The site considered here, on an archaeal DUF4258 domain-containing protein, asks a binder to satisfy several kinds of chemistry at once. Hydrophobic side chains lie among acidic and basic ones, and stretches of backbone offer hydrogen bonds, so a partner must cover the nonpolar surface without stranding the polar groups around it. The binder is a miniprotein of 78 residues. All structures and changes in binding described here are computed from predicted interfaces, not measured.

Target sequence: MEFVNKFNRNIRLTNERWKHITDTHPELQNLLNELGGALKEPEIVKNSVNNEDVVLFYRFYEHIYKGKYMCVVVKLNDELIITAYITDRIKRGEVVWKKN

Starting binder: QLHLSKRLMRVIFNLFYPFLLRRRRGGSSSAAHDKKDFYAIVSDILSSNGRKASEAELEALYKSFKRFIEERERRRAQ

The binder meets the target mainly through two helices. In the first, Leu8, Val11 and Leu15 rest on a patch formed by the target's Phe7, Leu76 and Val96, while Arg10 and Arg22 pair with target carboxylates. The second helix also covers Phe7 and Val96, and reaches the target backbone from Val95 to Lys98. Each mutant is made from, and compared with, the best design so far, called the reference, which is initially the starting binder.

N14L ranks about level with the reference. Asn14, in the first helix, hydrogen-bonds to the target's Asp53 and lies against Leu76 and Asn77. Leucine cannot form that bond but touches all three residues, so nonpolar contact may compensate for the loss. The substitution is not kept.

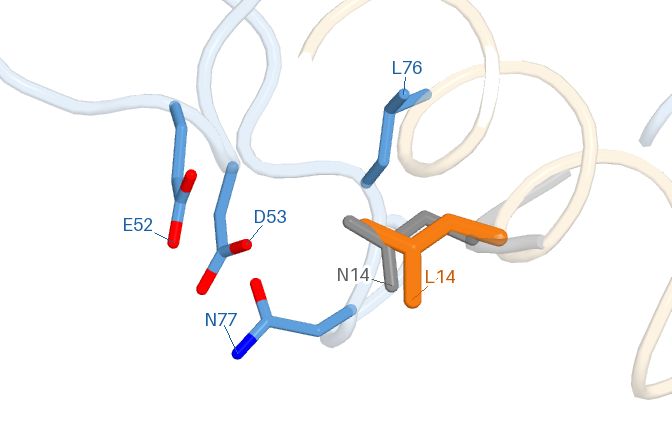
N14L near target Glu52, Asp53, Leu76 and Asn77, with the old side chain gray, the new one orange and target residues blue. In every panel, a dashed line is a polar contact in that particular model; some don't hold up in repeat predictions, and the text doesn't count them.

R22K is predicted to destabilize the complex. Arg22, further along the same helix, forms a salt bridge with the target's Glu79, and lysine retains it. The contacts therefore do not explain the decline, although arginine's longer reach and broad guanidinium group may engage the carboxylate better.

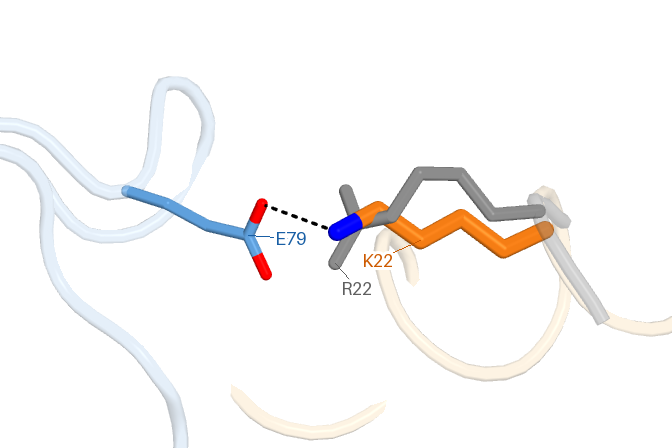
R22K beside target Glu79.

F16L ranks worse. The ring of Phe16, in the first helix, lies against the target's Arg9, whereas leucine finds no stable contact. An aromatic face probably suits the arginine better than a smaller aliphatic group does. Elsewhere, the binder's Asp44 gains a hydrogen bond to Trp97, but its Arg10 and Asn14 lose their polar links to Asp53.

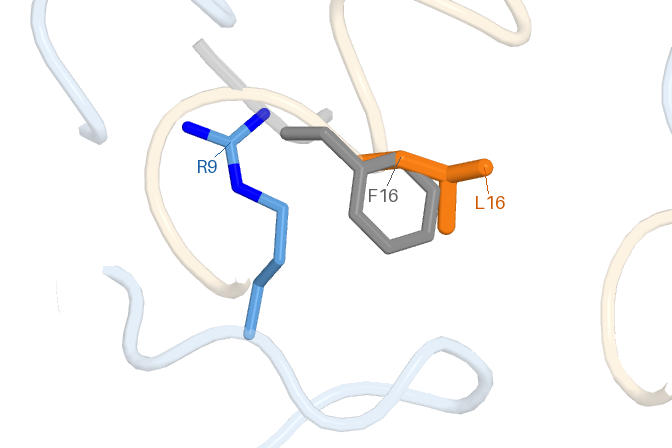
F16L beside target Arg9.

I41R is far inferior by the score. Ile41, in the second helix, sits against the target's Phe7, and with arginine there the complex can no longer be modelled with confidence. A long cation is plausibly a poor fit for a hydrophobic contact flanked by the target's Lys6 and Arg9.

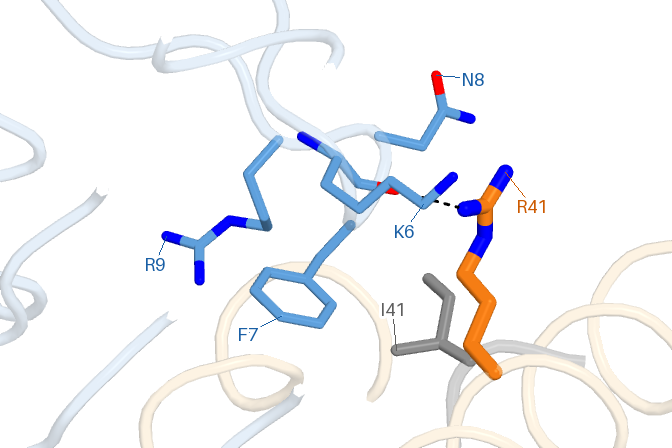
I41R with target Lys6, Phe7, Asn8 and Arg9.

I41N also ranks far worse. Asparagine still touches Phe7, but the binder's salt bridge and hydrogen bond to Asp53 disappear. Since both a charged and a neutral polar replacement fare badly, the likely requirement at position 41 is a nonpolar surface against the ring.

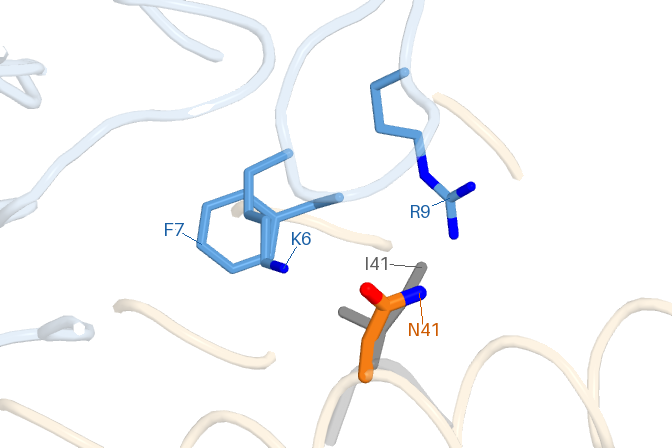
I41N with target Lys6, Phe7 and Arg9.

L15Y is predicted to destabilize the complex severely. Leu15, in the first helix, nestles against the target's Phe7 and Leu76, while a backbone hydrogen bond links it to Arg9. The mutant has no reliable placement on the target, perhaps because tyrosine is too bulky, and its hydroxyl too polar, for this space.

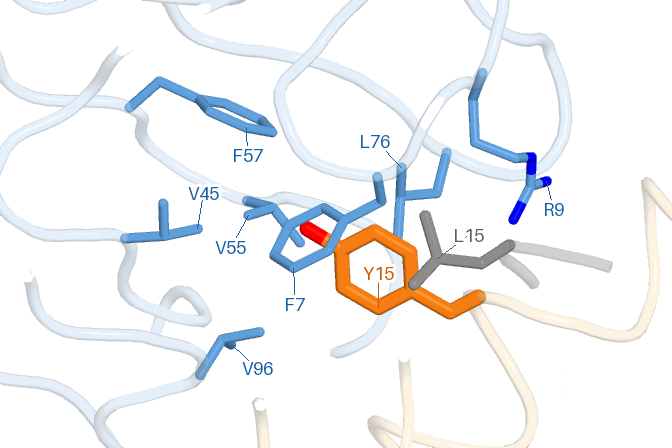
L15Y among target Phe7, Arg9, Val45, Val55, Phe57, Leu76 and Val96.

L15V likewise ranks far below the reference, and its binding mode is uncertain. Valine is hydrophobic, but it is shorter than leucine and branches next to the backbone, so it may not span the gap to Phe7 and Leu76. The two mutants together suggest that position 15 selects for shape.

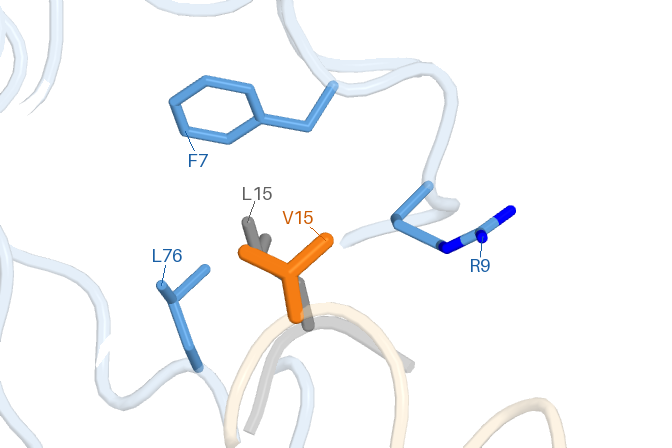
L15V with target Phe7, Arg9 and Leu76.

With S48D, the ranking falls sharply. Ser48, in the second helix, lies against the target's Trp97 and hydrogen-bonds to the backbone of Lys98. The aspartate mutant yields no dependable model of the complex. One interpretation is that this close approach needs a small hydroxyl group, which can donate a hydrogen bond as a carboxylate cannot.

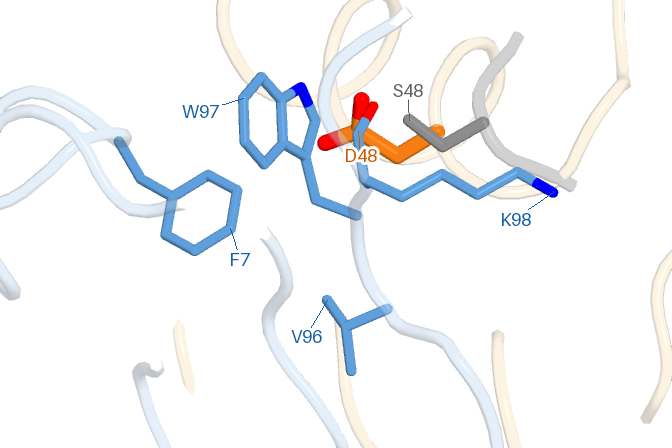
S48D laid onto the reference pose, with target Phe7, Val96, Trp97 and Lys98.

V11I is inferior by the score. Val11, in the first helix, contacts the target's Asn47 and Val96, and isoleucine keeps both while also reaching Leu76. However, the binder's Ile45 leaves Val96 and its Arg10 loses the salt bridge to Asp53, although Arg7 gains one to Glu94. The added methyl group may crowd an already filled space and shift its neighbours.

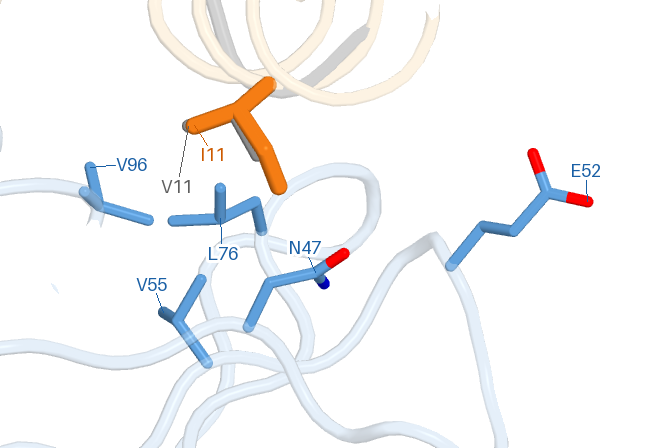
V11I with target Asn47, Glu52, Val55, Leu76 and Val96.

L8A leaves the ranking essentially unchanged. Leu8, early in the first helix, covers part of the target's Val96, whereas alanine only grazes Glu94. Other contacts rearrange, with the binder's Asp44 engaging Lys6 and Trp97 as its Ile45 leaves Val96. Either leucine contributes little or the gains offset the losses, and the reference stands.

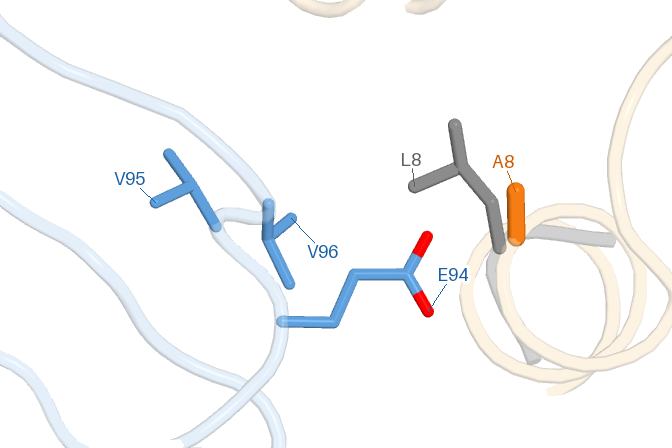
L8A with target Glu94, Val95 and Val96.

N14V ranks worse. Valine keeps the contacts with the target's Leu76 and Asn77 but no longer reaches Asp53, and the binder's Arg22 loses its salt bridge to Glu79. Because leucine is tolerated here, the missing hydrogen bond alone is an unlikely cause. Valine's shorter reach and lower helix propensity are more plausible.

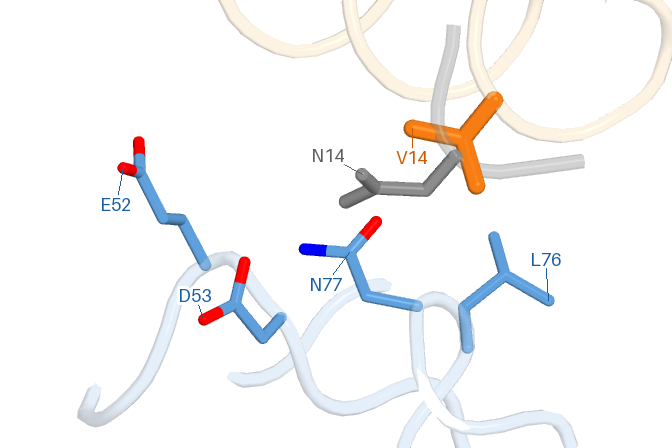
N14V with target Glu52, Asp53, Leu76 and Asn77.

N49P is predicted to be strongly destabilizing. Asn49, in the second helix, hydrogen-bonds to the backbone of the target's Val95 and Val96. Proline has no side-chain amide to do so and tends to disrupt helices, and either effect could explain why no convincing arrangement of the two chains emerges.

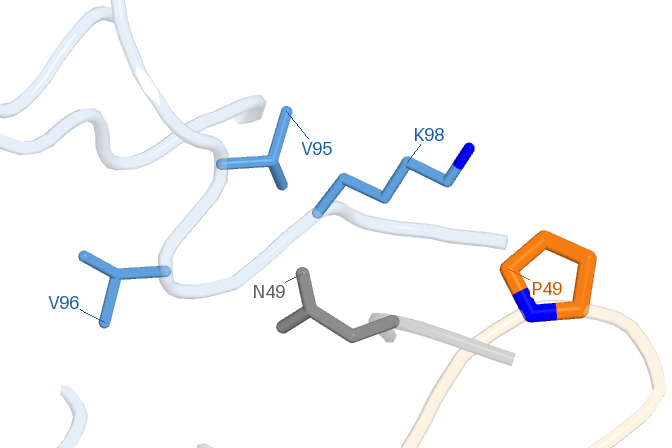
N49P laid onto the reference pose, with target Val95, Val96 and Lys98.

F19E ranks better. Phe19, in the first helix, only brushes the target's Arg9, whereas glutamate settles against it. No salt bridge is evident, but a negative charge near this arginine is probably more useful than a loosely engaged ring. Elsewhere, the binder's Arg7 loses hydrogen bonds to Asn47 and the Val49 backbone. The F19E mutant becomes the reference.

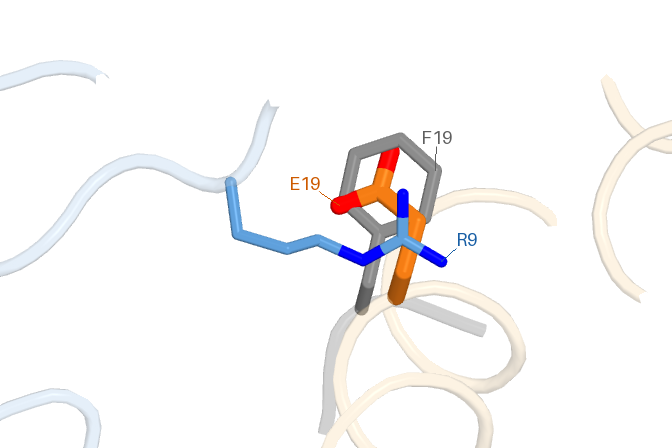
F19E beside target Arg9.

R22F, made on this new reference, is far inferior by the score. The salt bridge to the target's Glu79 is lost, and phenylalanine finds no lasting partner. Contacts gained by the binder's Phe16, Pro18 and Ile41 do not make up the difference. Alongside the milder decline with lysine, this suggests that the charge matters and that arginine presents it best.

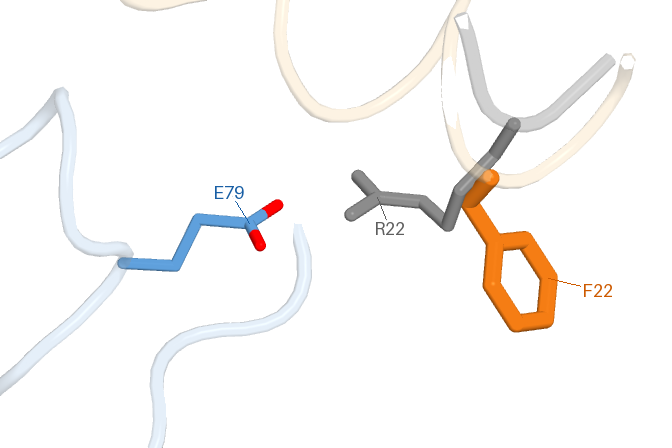
R22F beside target Glu79.

R10F ranks far worse. Arg10, in the first helix, forms salt bridges with Glu52 and Asp53 in an acidic target loop. The mutant cannot be positioned with any certainty, presumably because a neutral ring leaves those carboxylates without their counter-charge.

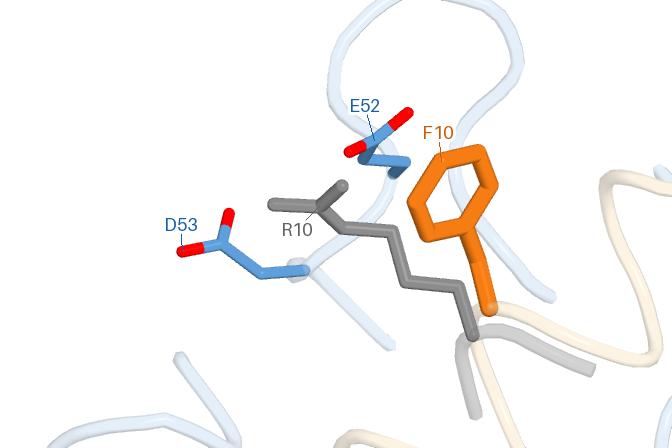
R10F with target Glu52 and Asp53.

N49Q is predicted to stabilize the complex. In the reference carrying F19E, Asn49 has only a marginal contact with the target's Val95 and Val96. Glutamine offers the same amide on a longer arm, which appears to let it restore the hydrogen bonds to their backbone. The binder's Asp44 also gains a hydrogen bond to Trp97, and its Ile45 comes against Phe7. This substitution is kept.

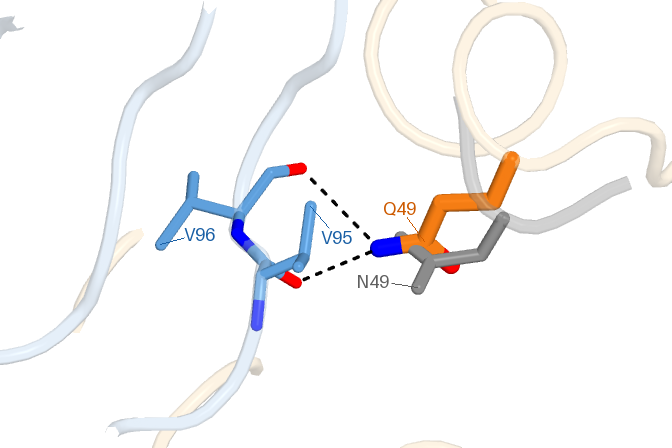
N49Q with target Val95 and Val96.

The best design overall is thus F19E/N49Q, which ranks far better than the starting binder and has a confidently predicted interface.

Final binder: QLHLSKRLMRVIFNLFYPELLRRRRGGSSSAAHDKKDFYAIVSDILSSQGRKASEAELEALYKSFKRFIEERERRRAQ

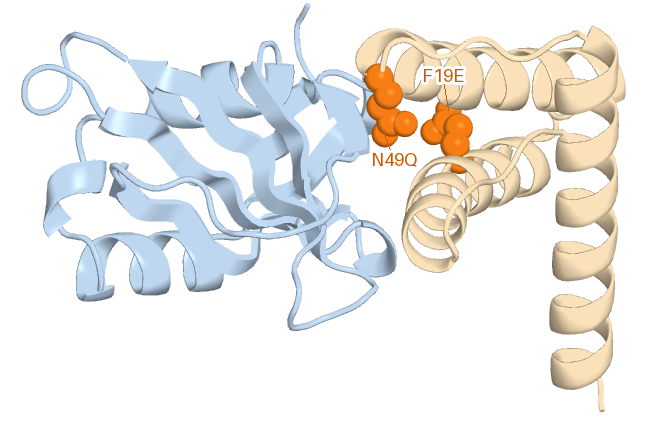
The final complex, with the target pale blue, the binder pale orange and the side chains changed by F19E/N49Q as orange spheres.

The predictions favor a closely fitted hydrophobic centre over the target's Phe7, Leu76 and Val96. The binder does best with leucine at 15, where both a larger and a smaller side chain rank far worse, and with valine at 11. Isoleucine at 41 and phenylalanine at 16 are also preferred to the replacements tried, although neither keeps a clear contact in the final model. Position 8 tolerates alanine, and position 14 accepts asparagine or leucine but not valine without a predicted cost.

Around that centre, the models favor complementary charge: arginine at 10 for the target's Glu52 and Asp53, arginine at 22 for Glu79, and glutamate at 19 beside Arg9. The target backbone from Val95 to Lys98 is best served by neutral hydrogen-bonding groups, with a small serine at 48 and the longer glutamine at 49. The changes they most clearly disfavor are a different size or shape at 15, polar residues at 41, aromatic rings in place of Arg10 or Arg22, aspartate at 48 and proline at 49.